# Nanobody replacements against a thioredoxin-like domain

The nanobody covered a surface formed by a β-strand, neighbouring loops and the C-terminal helix of a thioredoxin-like fold domain-containing protein from a candidate division WOR-3 bacterium. All structures were computed, and every verdict on binding was predicted from the modelled interface rather than measured.

Target sequence: MISFFVFGKEGCPICKKVYHKIEYFKNSYLPESEITYYDMETVDGLAEGAYRDISEVPTVVLEKDGKELARWIKVPPTYKKLREILGI

Starting nanobody: QVQLQESGGGLVQPGGSLRLSCAASGSISRFNLMGWYRQDPGKGRELVALISRRGITIYAGSVKGRFTISRDNAKNTVYLEMSSLKPEDTAVYYCNAEPLRASSPDEQFWGQGTQVTVSS

This is the structural model for those sequences.
Amino acid sequence: MISFFVFGKEGCPICKKVYHKIEYFKNSYLPESEITYYDMETVDGLAEGAYRDISEVPTVVLEKDGKELARWIKVPPTYKKLREILGI
Amino acid sequence: QVQLQESGGGLVQPGGSLRLSCAASGSISRFNLMGWYRQDPGKGRELVALISRRGITIYAGSVKGRFTISRDNAKNTVYLEMSSLKPEDTAVYYCNAEPLRASSPDEQFWGQGTQVTVSS
């Protein structure tokens, strides 16, 4: 199971752009994967961010079978990089 | 600026083994991914192996089961143990590091490369 987590917050317009960039990749190359946006100004988003030691937004976390493969702080990954590390 | 220095390349017979090392000029804990690419003359670089901050490894299909990537944070070094070497493994091997916190989408650091030649 491939999962994308995008951490952001209200008042961060670039955060939503990063989410949509990753969402487009997911829908185009990995429709069976999951993507979740966590707003770190909500209770659930703050808790998930703390669990994963997220201190800056946007942050993209890529997991496979519950294990973190990579994370990107502020600057999101390119599609080329994502395809390379996922073997697609 | 981060500097990466490869070592351990050389000439080896088919079926032989080599160990490549990539020493970084600073702490490797700041890198998201580190690993190895290789390049044949006249071709593009291809991924060989990557290792994440948390030690998760990724291998190209052609080397899986024969090559092992590892890291030593105390020595700021990443290793590639190569075994059962074949003539098609002949290439220049480049160390690569991707920063955890990049300034641009393509920011990466490369070593100078080390030649591996598998020939009888």
């Amino acid at each position: 199971m491939i999962s994308f987590f995008v951490f952001g917050k209200e008042g961060c317009p670039i955060c939503k752009k990063v989410y949509h960039k990753i969402e487009y990749f997911k829908n185009s190359y990995l429709p069976e994967s999951e993507i979740t946006y966590y707003d770190m100004e909500t209770v659930d988003g703050l808790a998930e961010g703390a669990y994963r030691d997220i201190s800056e937004v946007p942050t993209v976390v890529l997991e496979k079978d519950g294990k973190e493969l990579a994370r990107w702080i502020k600057v999101p990954p390119t599609y080329k990089k994502l395809r390379e590390i996922l073997g697609i | 600026q981060v500097q990466l220095q490869e070592s351990g390349g050389g000439l080896v017979q088919p079926g032989g083994s080599l160990r490549l090392s990539c020493a970084a000029s600073g702490s490797i804990s700041r890198f998201n991914l580190m690993g190895w690419y290789r390049q044949d003359p006249g071709k593009g670089r291809e991924l060989v192996a990557l290792i994440s901050r948390r030690g998760i490894t990724i291998y190209a299909g052609s080397v899986k089961g024969r090559f092992t990537i590892s890291r030593d944070n105390a020595k700021n070094t990443v290793y590639l143990e190569m075994s059962s070497l074949k003539p098609e493994d002949t290439a220049v091997y480049y160390c690569n590091a991707e920063p955890l916190r990049a300034s641009s989408p393509d920011e990466q650091f490369w070593g100078q490369g080390t030649q591996v030649t598998v020939s009888s």

Residues were numbered sequentially along each chain, not by an antibody scheme. On the target, nonpolar Leu69, Ala70, Ile73, Val75 and Ile85 lay among charged Glu56, Glu68, Arg71, Lys81 and Glu84. Each round made replacements in the reference, the best design up to that point, and was compared with it.

## Round 1: E98L, S103D, D106I

The CDR3 replacements E98L, S103D and D106I gave a far poorer predicted binder. Binder Glu98 had hydrogen-bonded to target Trp72 and formed a salt bridge with Lys81, neither of which leucine can do. Binder Ser103 and Asp106 had only grazed target Val75 and Thr78, respectively. The variant could not be placed reliably, and no single replacement could be blamed.

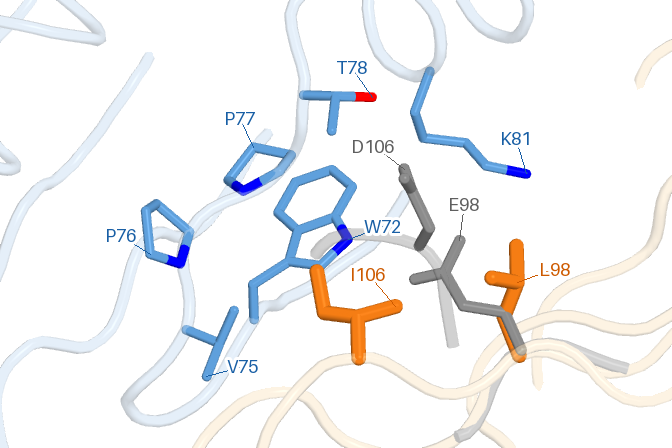
D106I and E98L are laid onto the earlier pose near target Trp72, Thr78 and Lys81, with old side chains gray, new ones orange and target residues blue. In every panel, a dashed line is a polar contact in that particular model; the discussion ignores those that don't recur across predictions.

## Round 2: I56S, A102P, S104R

With I56S in CDR2 and A102P and S104R in CDR3, the design scored below the reference. Binder Ile56 had rested against target Lys67 and Leu69. Serine kept the Leu69 contact and hydrogen-bonded to the target's Glu68 backbone, but lost Lys67. Both CDR3 positions stayed marginal, so the cost may have come from reduced nonpolar packing or an altered loop shape.

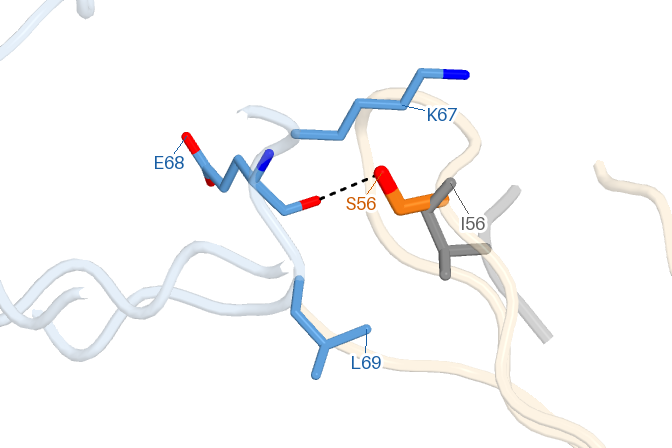
I56S is shown beside target Lys67, Glu68 and Leu69.

## Round 3: N32G

N32G alone, in CDR1, scored far below the reference. The asparagine had sat against target Ala70 and hydrogen-bonded to the backbone of Arg71, whereas the glycine variant had no dependable pose. Glycine removes the side chain and loosens the backbone, so Asn32 probably helped to hold CDR1 against the target strand.

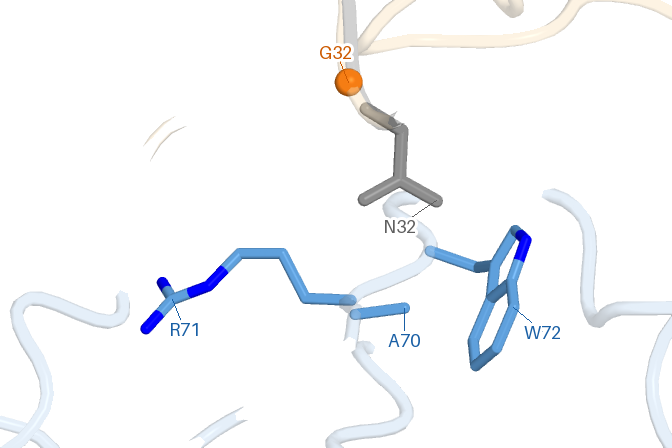
N32G is shown with target Ala70, Arg71 and Trp72.

## Round 4: I58M

The CDR2 replacement I58M made a poorer predicted binder. Isoleucine had packed against Ile85 in the target helix, but the variant adopted another pose, with methionine against target Thr42, Val43 and Leu46. Methionine is nonpolar too, but its flexible chain may have held the original site less well.

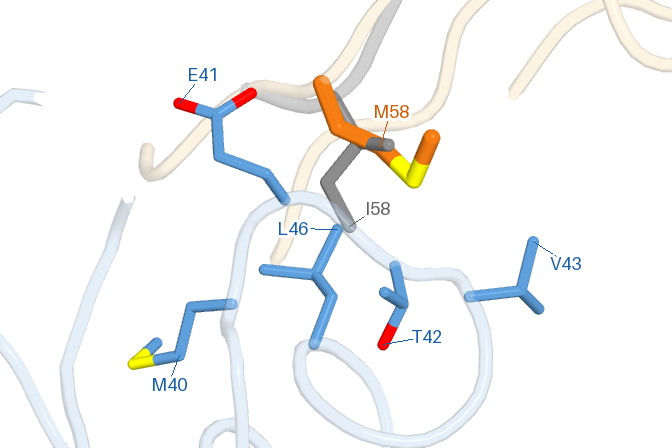
I58M is shown near target Thr42, Val43 and Leu46, with the old binder laid onto the new pose.

## Round 5: L33Y, L100F, D106T

Combining L33Y in CDR1 with L100F and D106T in CDR3 left the design scoring below the reference. Binder Tyr33 still met target Ile85 and added a hydrogen bond to the Leu69 backbone. Binder Phe100 stayed against target Arg71 and Ile73, gaining a main-chain hydrogen bond with the latter. Position 106 still brushed target Thr78, and binder Glu98 gained packing against target Lys81. These added contacts did not explain the decline.

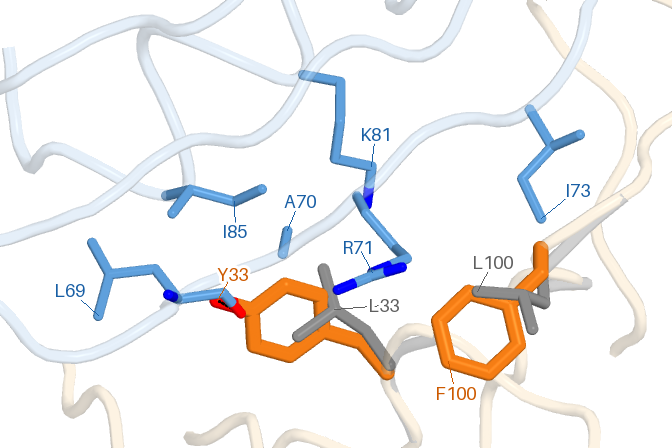
L33Y and L100F are shown among target Leu69, Arg71, Ile73 and Ile85.

## Round 6: L100D, R101G, Q108S

The variant carrying L100D, R101G and Q108S, all in CDR3, was a poorer predicted binder. Binder Leu100 had lain against target Arg71 and Ile73, while binder Arg101 had paired with target Glu56 and also leaned on Ile73. Binder Gln108 had just reached target Lys81. The pose changed and none of the new residues kept a stable contact, plausibly because both packing and charge pairing were removed.

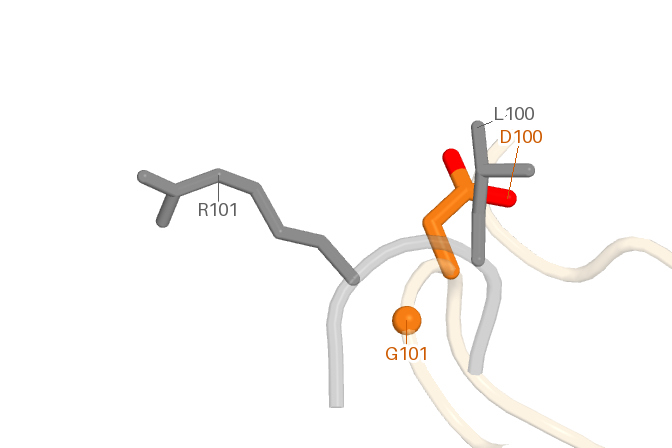
R101G and L100D are shown with the old binder laid onto the new pose and no target residue near enough to draw.

## Round 7: N32D

N32D in CDR1 scored below the reference. Aspartate preserved the hydrogen bond to the target's Arg71 backbone but lost the packing against Ala70. Because aspartate and asparagine are similar in shape, the result suggested that a neutral amide suited this strand better than a charged group, which is costlier to remove from water.

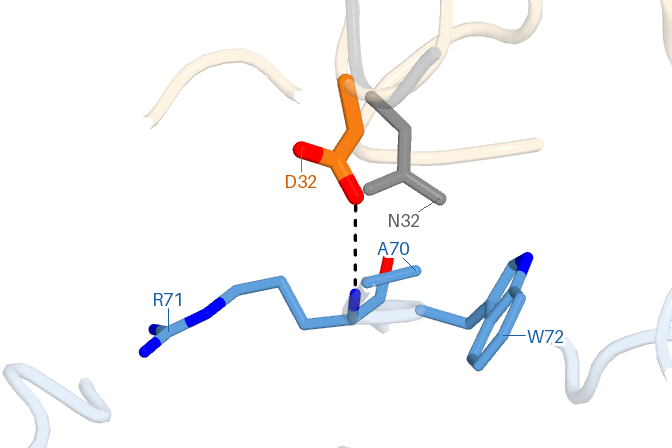
N32D is shown beside target Ala70, Arg71 and Trp72.

## Round 8: R54L, L100M

R54L in CDR2 and L100M in CDR3 together scored about level with the reference and were not kept. Position 54 gave up a salt bridge with target Glu68, which leucine scarcely reached, but no longer held a positive charge near target Arg71. Binder Met100 stayed against Arg71 and exchanged packing on target Ile73 for a main-chain hydrogen bond. Gains and losses may have cancelled.

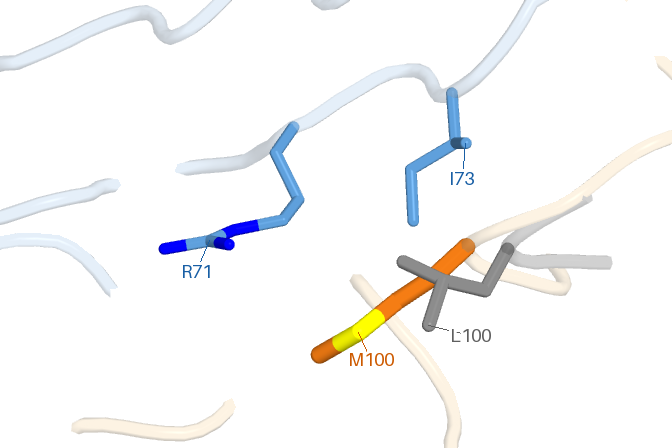
L100M is shown with target Arg71 and Ile73.

## Round 9: R54N, E98W, L100N

R54N in CDR2, with E98W and L100N in CDR3, made neither a better nor a poorer predicted binder, and the starting design remained the reference. The pose, however, differed. The former salt bridges to target Glu68 and Lys81 were gone, binder Trp98 and Asn100 met target Val43 and Tyr51, and binder Asn54 skimmed target Asp53 to Ser55. The tie therefore said little about the original site.

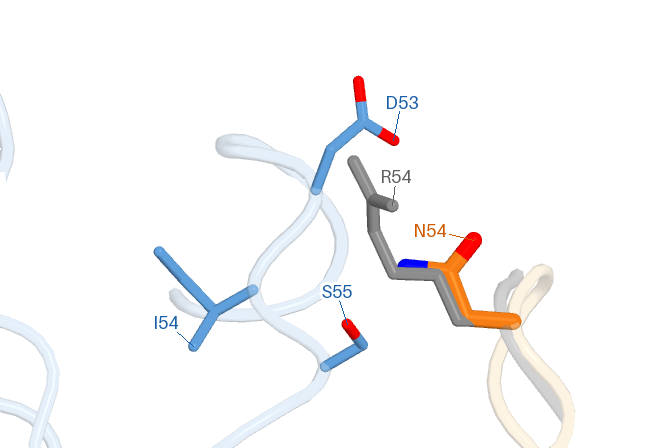
R54N is shown near target Asp53, Ile54 and Ser55, with the old binder laid onto the new pose.

## Round 10: I58F, Q108E

With I58F in CDR2 and Q108E in CDR3, the design scored above the reference and took its place. Binder Phe58 reached target Leu69 as well as Ile85, spanning strand and helix. Binder Glu108, like the glutamine before it, only grazed target Lys81. That lysine gained packing from binder Leu33 but lost its salt bridge to binder Glu98. Wider nonpolar coverage or an added negative charge near the lysine could have helped, but the round did not separate them.

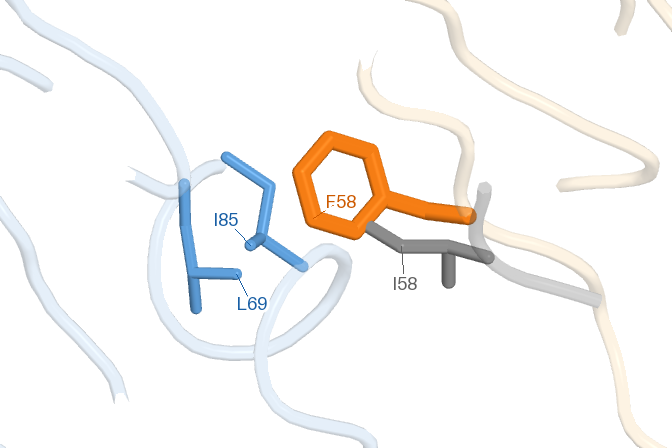
I58F is shown with target Leu69 and Ile85.

## Round 11: L33A, S103T, D106V

L33A in CDR1, together with S103T and D106V in CDR3, produced a far poorer predicted binder. Binder Leu33 had pressed against target Lys81, while binder Ser103 and Asp106 had lightly touched target Val75 and Thr78. No reliable pose emerged. Shortening the leucine may have left a gap, although β-branched residues could also have disturbed CDR3.

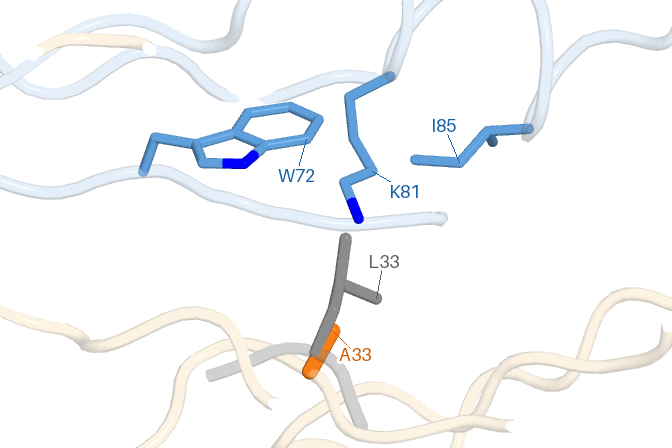
L33A is laid onto the earlier pose beside target Trp72, Lys81 and Ile85.

## Round 12: I56V

I56V alone, in CDR2, gave a better predicted binder and was carried forward. Both side chains packed against target Leu69, so the contacts did not account for the gain. Valine keeps the branched, nonpolar character of isoleucine with one carbon fewer, and may have fitted the strand more easily.

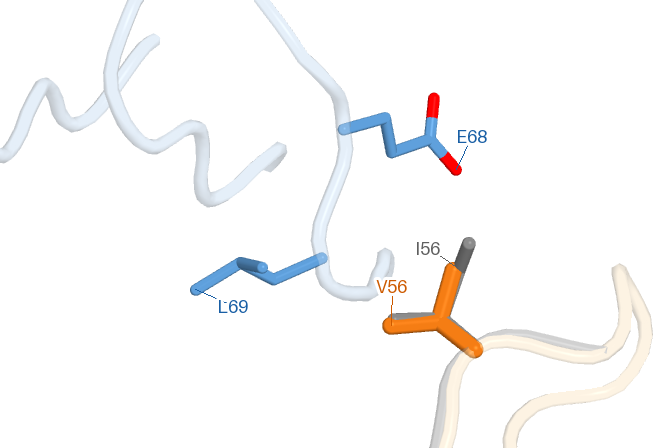
I56V is shown beside target Glu68 and Leu69.

## Round 13: S103R

The CDR3 replacement S103R scored far below the reference. Serine had made only glancing contact with target Val75, yet the arginine variant could not be positioned with confidence. So slight a contact did not explain a drop of this size.

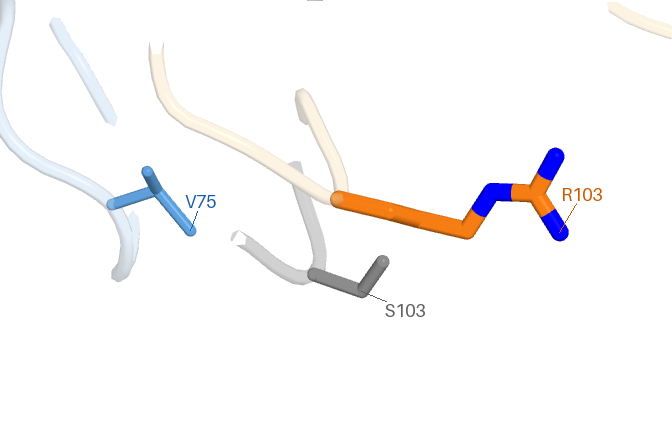
S103R is shown with target Val75.

## Round 14: N32K, N96D, R101K

N32K in CDR1, with N96D and R101K in CDR3, yielded a far poorer predicted binder. Binder Asn32 had hydrogen-bonded to the target's Arg71 backbone, binder Arg101 had engaged target Glu56 and Ile73, and binder Asn96 had brushed target Lys81. The variant had no trustworthy pose. Losing Asn32 was a plausible cause given rounds 3 and 7, but it was not isolated here.

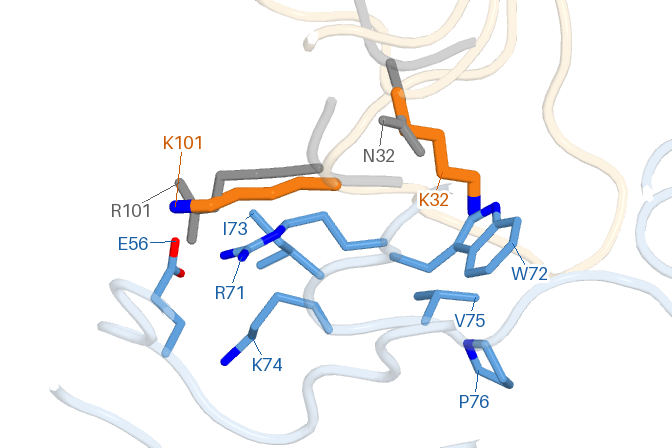
N32K and R101K are laid onto the earlier pose near target Glu56, Arg71 and Ile73.

## Round 15: R54F, F58I, S103R

Combining R54F and F58I in CDR2 with S103R in CDR3 gave a better predicted binder, which became the reference. Binder Phe54 still packed against target Glu68, losing the salt bridge but also the like charge near target Arg71. The restored binder Ile58 reached both target Leu69 and Ile85, and binder Arg103 merely grazed target Val75.

Elsewhere, binder Leu33 moved from target Trp72 and Lys81 to Leu69 and Ala70, binder Asn32 regained Ala70, and framework Tyr37 lost a hydrogen bond to target Lys81. Relieving repulsion while preserving packing at position 54 may have helped, but no replacement could be credited alone. S103R had been very costly by itself, so its effect appeared to depend on context.

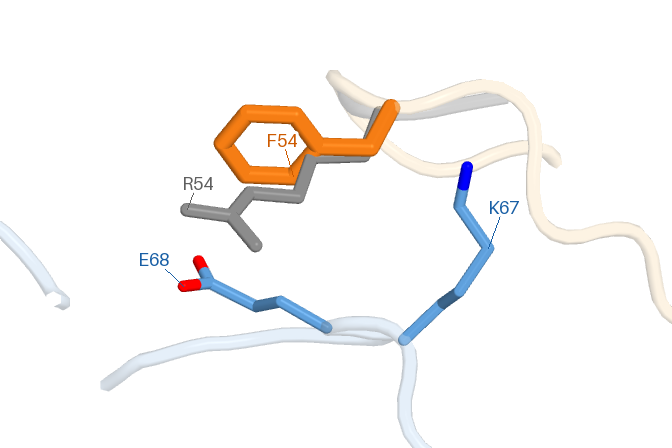
R54F is shown beside target Lys67 and Glu68, with the old binder laid onto the new pose.

## Round 16: N32S, P105G, D106S

With N32S in CDR1 and P105G and D106S in CDR3, the design scored far below the reference. Binder Ser32 kept the asparagine's contacts. Glycine traded the proline's packing on target Val75 for faint contacts along that loop, and binder Ser106 lost the aspartate's hydrogen bonds to target Thr78 and its packing against Thr78 and Lys81.

Binder Glu98 and Leu100 gained contacts, while binder Tyr37 and Val56 lost packing against target Glu84 and Lys64. A more flexible, less anchored CDR3 was a likely cause, though N32S could have contributed.

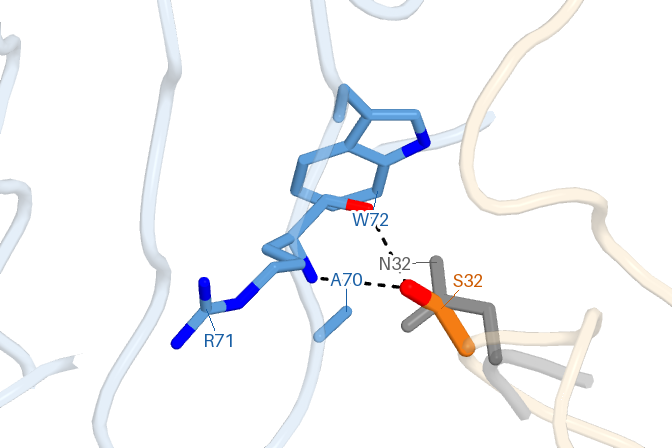
N32S is shown with target Ala70, Arg71 and Trp72.

## The resulting design

The round 15 design was the best overall and a far better predicted binder than the start, with a confidently modelled interface. It carried R54F, I56V, S103R and Q108E.

Final nanobody: QVQLQESGGGLVQPGGSLRLSCAASGSISRFNLMGWYRQDPGKGRELVALISRFGVTIYAGSVKGRFTISRDNAKNTVYLEMSSLKPEDTAVYYCNAEPLRARSPDEEFWGQGTQVTVSS

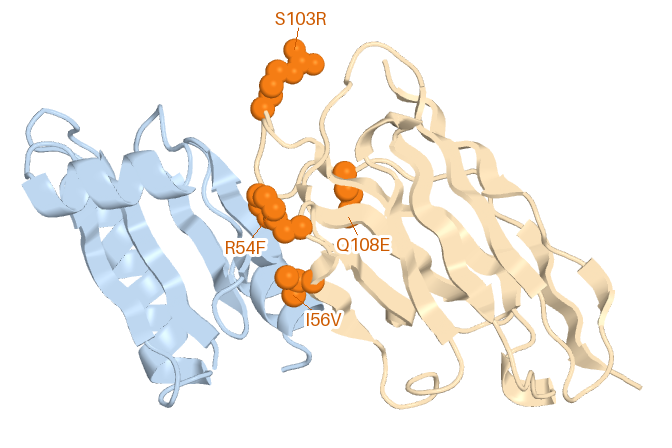
The whole final complex is shown with the target pale blue, the binder pale orange and side chains that differ from the start as orange spheres.

## What the predictions favored

Along the target strand, the predictions favored asparagine at binder position 32, hydrogen-bonded to the backbone of target Arg71. The patch around target Leu69 and Ile85 suited nonpolar side chains, supplied by binder Leu33, Leu50, Val56 and Ile58, with phenylalanine also accommodated at 58. Binder Ser52 and Arg53 made polar contacts with target Glu68, while position 54 could be an uncharged aromatic.

In CDR3, the favored design placed Leu100 and Pro105 against target Arg71 and Val75, and paired Arg101 with target Glu56. Acidic residues suited the region around the target helix: binder Asp106 hydrogen-bonded to target Thr78, and binder Glu98 and Glu108 both paired with target Lys81 in the final model. Framework Tyr37 hydrogen-bonded to target Glu84.

The predictions disfavored glycine or aspartate at binder position 32, methionine at 58, and arginine at 103 on its own. Combinations that shortened Leu33, stripped Leu100 and Arg101, or replaced Pro105 or Asp106 also scored lower, although the responsible replacements were not isolated.